The target is a bacterial acetyltransferase, possibly one domain of it, and the binder is a nanobody.

Target: MSRESDRRLAERVRSACIEAALAGYENASISGLCHEGAWEAAISAIRMVDLSELLVSNRDVRPQT
Starting binder: DVQLQESGGGSVQAGGSLTLSCTASGLHVRVMPMGWYRQAPGKERELIATIEFRGPTAYKDSVQGRFIITRDNTGDNTKSTVTLQMNRLKPEDTAVYYCNTESLLYGKQTWGQGTRVTVSS

The two are predicted to dock like this:
Amino acid sequence: MSRESDRRLAERVRSACIEAALAGYENASISGLCHEGAWEAAISAIRMVDLSELLVSNRDVRPQT
Amino acid sequence: DVQLQESGGGSVQAGGSLTLSCTASGLHVRVMPMGWYRQAPGKERELIATIEFRGPTAYKDSVQGRFIITRDNTGDNTKSTVTLQMNRLKPEDTAVYYCNTESLLYGKQTWGQGTRVTVSS
Repeated sequence: MSRESDRRLAERVRSACIEAALAGYENASISGLCHEGAWEAAISAIRMVDLSELLVSNRDVRPQT
Repeated sequence: DVQLQESGGGSVQAGGSLTLSCTASGLHVRVMPMGWYRQAPGKERELIATIEFRGPTAYKDSVQGRFIITRDNTGDNTKSTVTLQMNRLKPEDTAVYYCNTESLLYGKQTWGQGTRVTVSS
């Protein structure tokens, strides 16, 4: 377990959380929620990100700095 | 939905270099990891290089040190461009190369049409 592998995992978590927040906000907006409601939906989406799948790294490649 | 367009394939002599490019278009594509796969005749498609939103990369052992993936996320937030610089090419690198994105939220992968690379001895 290398620091490069940890860094890659950390960046994948960051990416998943940003994707979740963006999707949550937009889905709430489409459903007619105001900005405050859409913001709360974005935060809720971050809390619900499934980290289990992110921990199963693609084993065919090796992280590099 | 994400749309992918690869370019840069062609024929080159062994020892040569070639640069592949892929532009991904779509809502939120900029924060998704991107990568390159390849499929040689009669073989399974294999992952060879990936790059994350903020830059961390990973490579298959067979291309490590010869191939370089880079990413340009500047400009339009609905586009992301990756480049695969392929150096010291070998006949074994002959394959169709596919650009790929992955939604980490949904676990969905999206693929381009592929670009053919032929390396002659």

Nothing here was tested at the bench: the structures, and every effect on binding, are a model's predictions.

## Variant 1: S103N

Q: Residues are numbered sequentially along each chain. Binder S103 sits in CDR3, facing target E19. What happens if this small polar residue becomes the slightly larger, still polar asparagine?

A: The variant ranks lower than the starting design, which remains the incumbent. S103 has an H-bond to E19; N103 only grazes that residue. An H-bond between the binder's Q64 and the target's Q64 also disappears. Perhaps the extra size costs serine's neat fit beside E19.

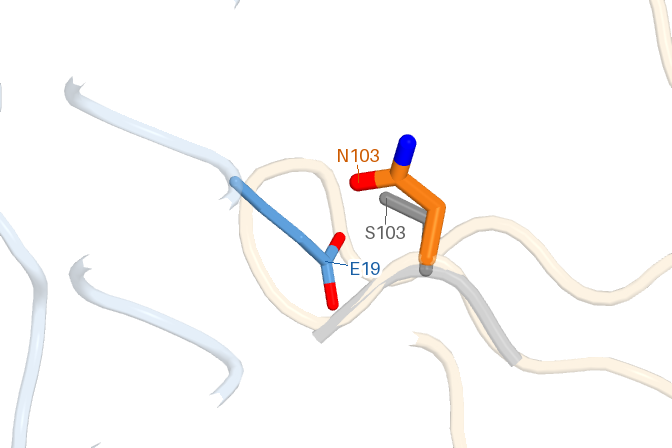
S103N in close-up, with the old side chain gray, the new one orange and target residue E19 blue. Throughout, dashed lines are the polar contacts of just the one model drawn; the text counts only contacts that most of the models share.

## Variant 2: Y59K

Q: Binder Y59, in CDR2, pairs backbone to backbone with target R62 and lies against target Q64. Can a lysine stand in for the tyrosine?

A: The mutation is predicted to be deleterious, and the incumbent stays. The model finds no placement for K59 that it trusts, so its new contacts can't be read. A likely factor is the loss of the aromatic ring, which lysine's flexible chain doesn't replace.

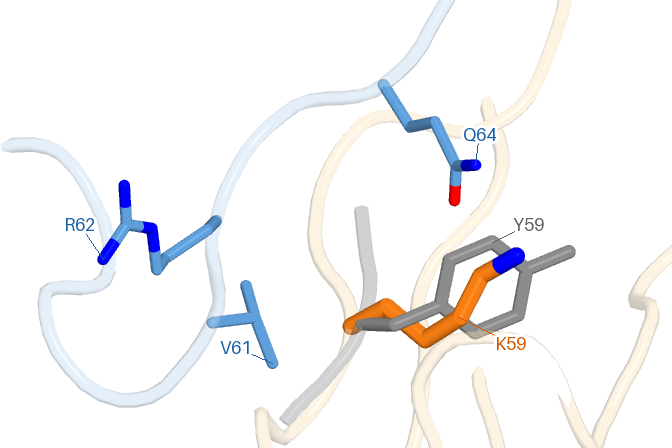
Y59K laid onto the earlier design's pose, with target residues V61, R62 and Q64.

## Variant 3: S103R

Q: Back to binder S103 and its H-bond to target E19. Arginine is long and positive, and E19 is negative. Does opposite charge decide the matter?

A: It does not: this variant ranks far lower, and the incumbent is unchanged. R103 has no dependable modelled position, so no salt bridge can be claimed. Charge alone would favor arginine here, which makes its bulk the more plausible problem.

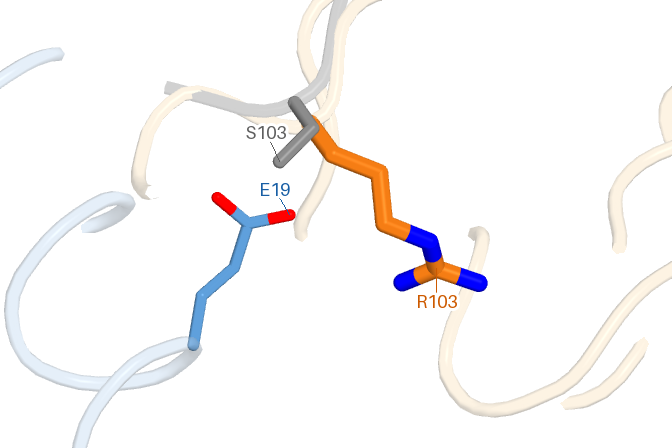
S103R in close-up beside target residue E19.

## Variant 4: R54Y

Q: Binder R54, in CDR2, lies against target E11 but also has target R14, a like charge, close by. Is a neutral, aromatic tyrosine a better compromise?

A: The prediction says no. R54Y ranks lower and is not carried forward. Tyrosine removes the awkward pairing with R14, but it also gives up the positive charge beside E11, which may matter more. The pose of Y54 is too uncertain to show what replaces the old contact.

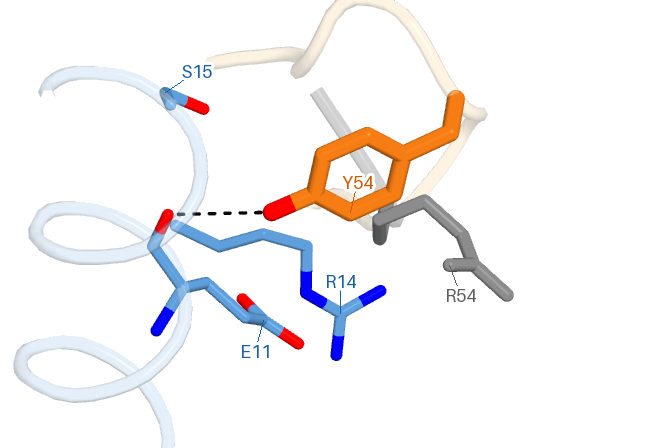
R54Y in close-up, with target residues E11, R14 and S15.

## Variant 5: Y59Q

Q: At binder Y59, what does glutamine do, being polar like lysine but uncharged?

A: It is also predicted to be deleterious, so Y59 stays in the incumbent. Again the new side chain has no reliable position against target R62 and Q64. Since glutamine carries no charge, lysine's charge can't be the whole story at this position; the missing aromatic ring is common to both.

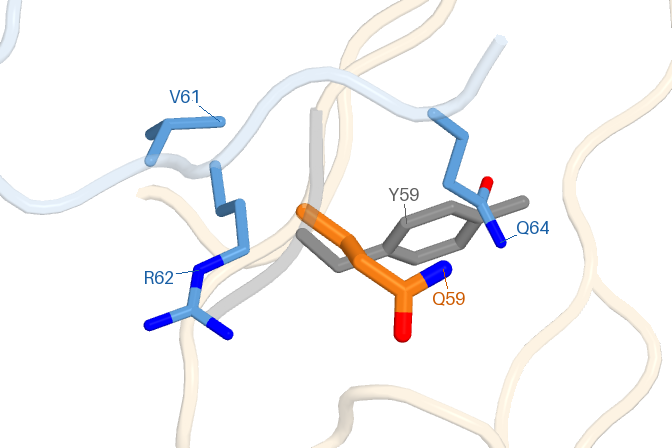
Y59Q in close-up, with target residues V61, R62 and Q64.

## Variant 6: M32K

Q: Binder M32, in CDR1, only brushes target E19. What does swapping this greasy side chain for a positive lysine do?

A: The variant ranks higher and becomes the new incumbent, so K32 is carried forward. The modelled contact hardly changes, with K32 still just touching E19. The gain is therefore not explained by a visible new bond, though a positive charge near a negative residue is a reasonable inference.

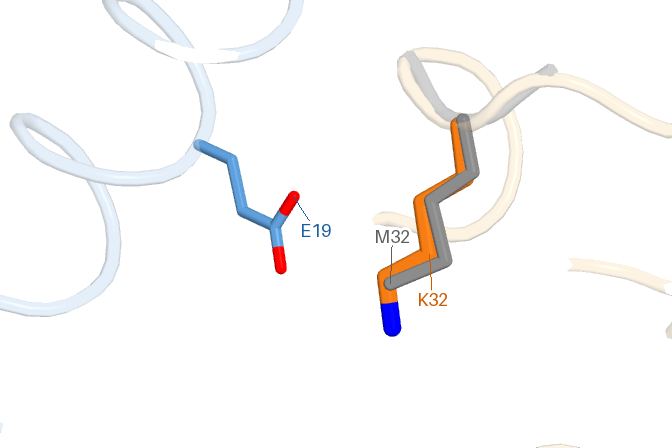
M32K in close-up beside target residue E19.

## Variant 7: L105A

Q: Binder L105, in CDR3, lies against target E19 and A20, and its backbone H-bonds to E19. How much does the design depend on the large leucine side chain?

A: Less than one might guess: L105A is predicted to be beneficial, and A105 joins K32 in the incumbent. The backbone H-bond and both contacts survive. Nearby, K32 now forms a salt bridge with E19, and binder Y106 reaches E19 and A23, while F53 loses its contact with I18. The smaller side chain may give its neighbors room to settle.

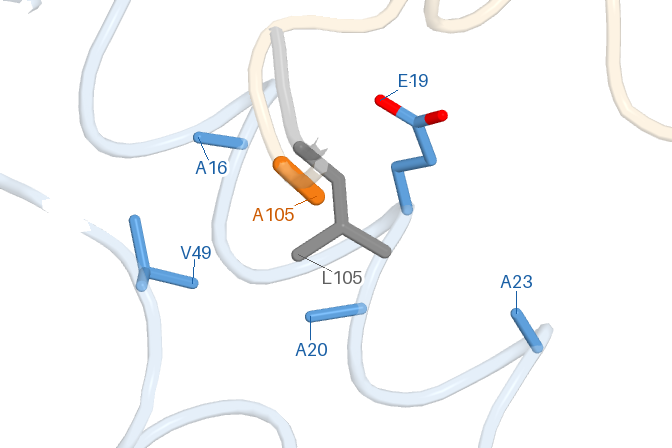
L105A in close-up, with target residues A16, E19, A20, A23 and V49.

## Variant 8: L27Y/E102D

Q: Two mutations arrive together. Binder L27, in CDR1, barely meets target E26 and becomes tyrosine; binder E102, in CDR3, forms a salt bridge with target R12 and becomes the shorter aspartate. What does the pair do?

A: It ranks far lower, and both mutations are dropped. Yet Y27 touches L22 and E26, and D102 bridges to R12 and R59. Against that, H28 loses its H-bond to E26, V31 its contact with E19, and L47 its contact with N58. These losses hardly account for so large a drop, and the pair doesn't show which mutation is to blame.

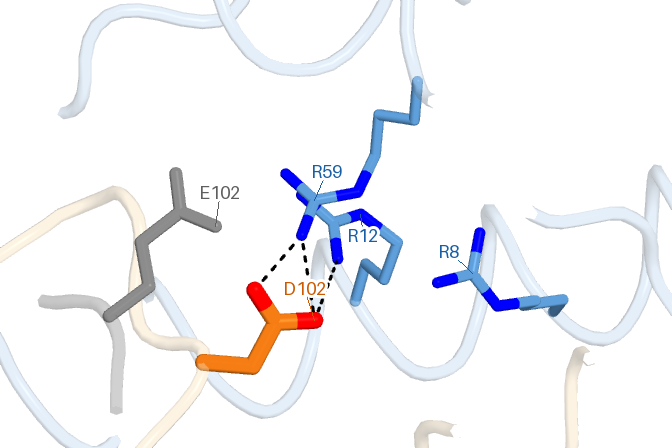
E102D in close-up, with target residues R8, R12 and R59.

## Variant 9: F53A/S103N

Q: S103N returns, now on a binder carrying K32 and A105, and accompanied by F53A in CDR2. F53 only grazes target S15 and I18. Does the company change the result?

A: This time the variant ranks higher, and both mutations enter the incumbent. N103 now rests against E19, although serine's H-bond is gone, and E102 loses its salt bridge with R12. In exchange, K32 touches E19 and E52 gains contacts with R8 and E11. Trimming a barely used aromatic may help, but F53A was never tried alone, so the credit can't be divided.

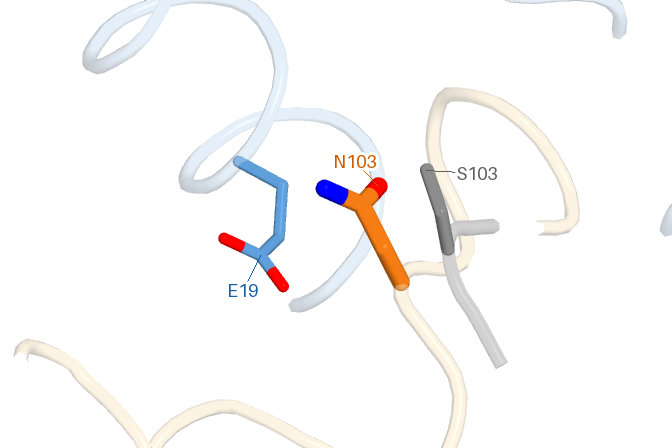
S103N in close-up beside target residue E19.

## Variant 10: Y59I

Q: Can binder Y59 be replaced by isoleucine, which is greasy but not aromatic?

A: Y59I ranks lower, and the incumbent keeps its tyrosine. I59 holds both the backbone pairing with R62 and the contact with the target's Q64. Around it, T57 loses its backbone pairing with that Q64 and A58 its contact with R62, while the binder's Q64 gains H-bonds to P63 and T65. Losing the ring may unsettle this edge.

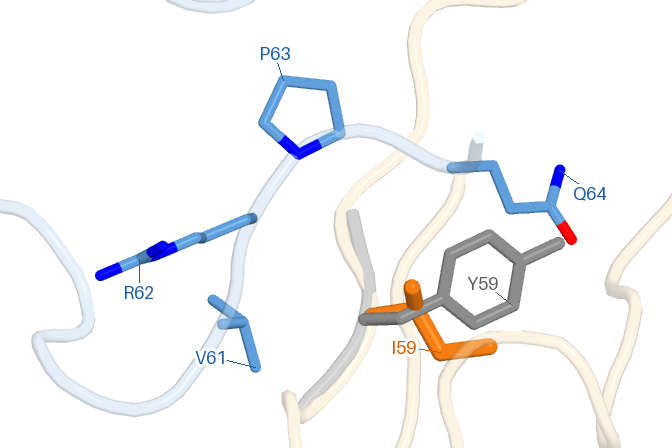
Y59I in close-up, with target residues V61, R62, P63 and Q64.

## Variant 11: Y59R/N103L

Q: What if binder Y59 becomes arginine while N103, resting against target E19, becomes leucine?

A: The pair is predicted to be strongly deleterious, and neither mutation is kept. Neither new residue has a trustworthy pose. Arginine lacks the ring and leucine lacks polarity beside charged E19, so either could contribute; their shares can't be separated.

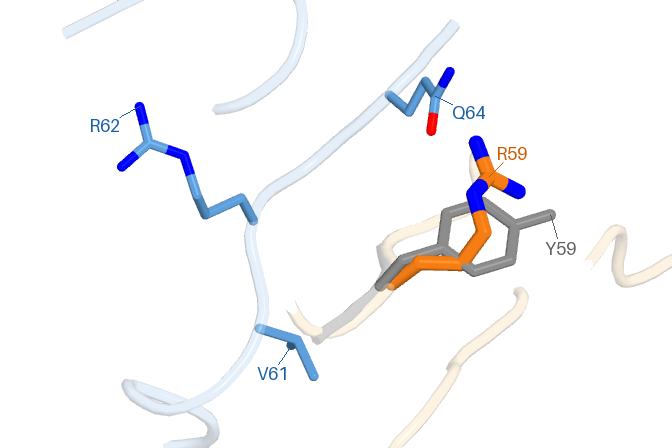
Y59R laid onto the earlier design's pose, with target residues V61, R62 and Q64.

## Variant 12: L104I

Q: Binder L104, in CDR3, nestles against target R12, A16 and L54. Will isoleucine, equal in size but branched differently, do the same job?

A: Not according to the model, which ranks it lower; L104 stays. I104 keeps all three contacts, and E102 even regains its salt bridge with R12, while A105 loses touch with E19. The contacts don't clearly explain the result, though the different shape may fit less well.

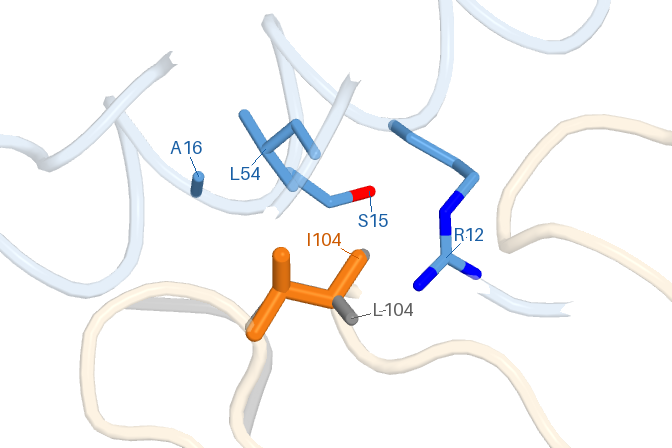
L104I in close-up, with target residues R12, S15, A16 and L54.

## Variant 13: E52V/L104M

Q: Binder E52, in CDR2, forms salt bridges with target R8 and R12. What follows when it becomes valine and L104 becomes methionine?

A: The variant ranks far lower, leaving the incumbent as it was. Neither replacement can be placed with confidence. Valine can't form E52's salt bridges, a probable part of the loss, but methionine's share is unknown.

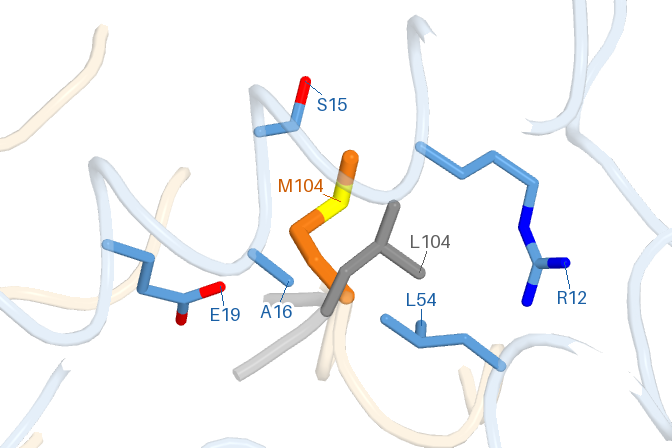
L104M in close-up, with target residues R12, S15, A16, E19 and L54.

## Variant 14: H28D/A105V

Q: Binder H28, in CDR1, touches target L22 and becomes aspartate; A105, against A16, E19 and A20, becomes the larger valine. Is this a helpful pair?

A: Far from it: the variant ranks much lower and is set aside. Both positions keep their contacts, and E102, N103 and L104 gain polar ones, while V31 loses E19 and Y106 loses A23. The contacts don't explain the size of the drop. A negative D28 in the neighborhood of target E26 is one suspect, but the pair hides each mutation's part.

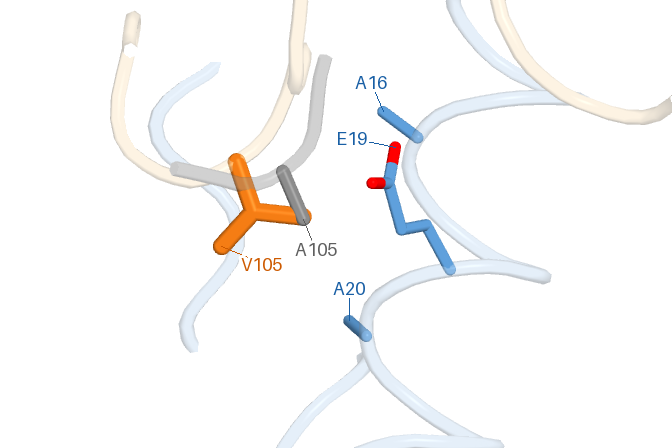
A105V in close-up, with target residues A16, E19 and A20.

## Variant 15: Y59F/A105M

Q: Phenylalanine keeps the ring of binder Y59 and loses only its hydroxyl. How does it fare alongside A105M?

A: The pair ranks lower, so the incumbent holds. F59 preserves the contacts with R62 and Q64, and H28 gains an H-bond to E26. M105, however, loses A16, and Y106 loses A23. Methionine's bulk may crowd this spot, but the missing hydroxyl can't be cleared of blame.

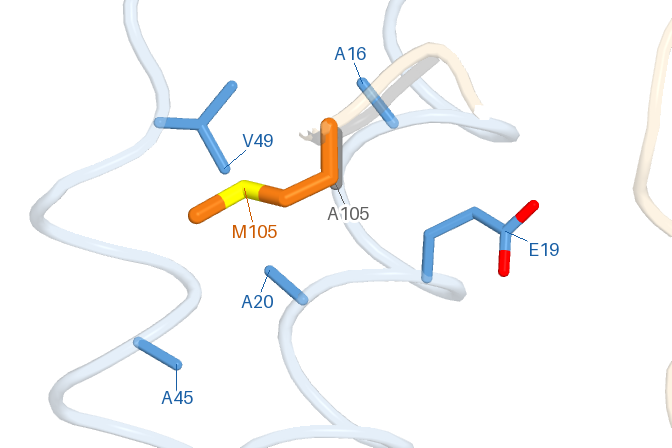
A105M in close-up, with target residues A16, E19, A20, A45 and V49.

## Variant 16: E52I

Q: Here binder E52 changes alone, to isoleucine. Can a greasy side chain hold its place among target R8, E11 and R12?

A: The mutation is predicted to be strongly deleterious and is not adopted. I52 has no reliable pose, and being uncharged it can't form salt bridges with R8 and R12, which probably explains much of the loss.

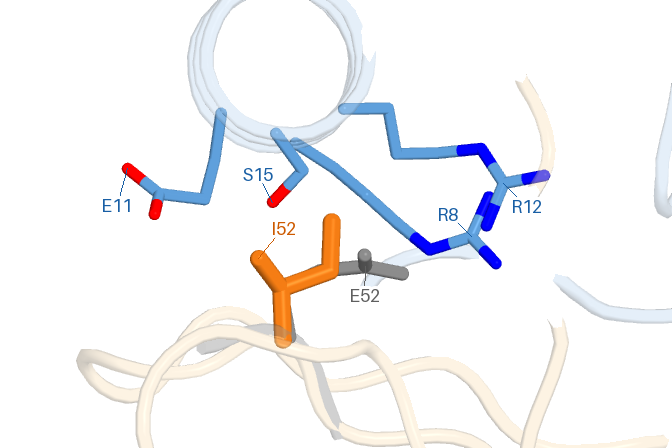
E52I laid onto the earlier design's pose, with target residues R8, E11, R12 and S15.

## What this target wants

The overall best is the incumbent from F53A/S103N, carrying M32K, F53A, S103N and L105A. It is predicted to rank far higher than the start.

Final binder: DVQLQESGGGSVQAGGSLTLSCTASGLHVRVKPMGWYRQAPGKERELIATIEARGPTAYKDSVQGRFIITRDNTGDNTKSTVTLQMNRLKPEDTAVYYCNTENLAYGKQTWGQGTRVTVSS

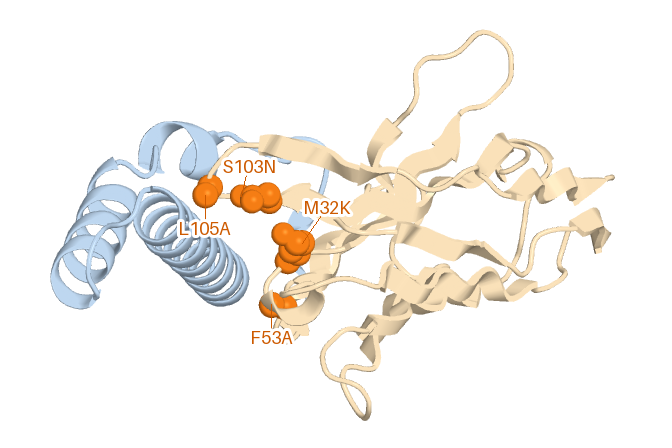
The whole final complex, with the target pale blue, the binder pale orange and the side chains that differ from the start as orange spheres.

The predictions favor a negative side chain at binder 52, facing target R8 and R12; losing that charge ranks far lower, alone or in a pair. They favor tyrosine at 59, beside R62 and Q64: lysine, glutamine and isoleucine each rank lower alone, while arginine and phenylalanine were tried only in pairs. Leucine suits 104, against R12, A16 and L54, better than isoleucine does, and arginine at 54, near E11, better than tyrosine.

Around target E19, the model prefers a positive lysine at 32 and a small alanine at 105 rather than leucine; valine and methionine at 105 appear only in losing pairs. At 103, a small polar residue looks safest. Arginine fares badly there, and asparagine's standing depends on its surroundings, since it ranks lower alone in the starting design but higher with F53A in a later one.

What to avoid, then, is uncharged residues at 52, non-aromatic ones at 59 and bulk at 103. More tentatively, L27Y, H28D and E102D are best left out, since each was seen only in a pair that ranks far lower.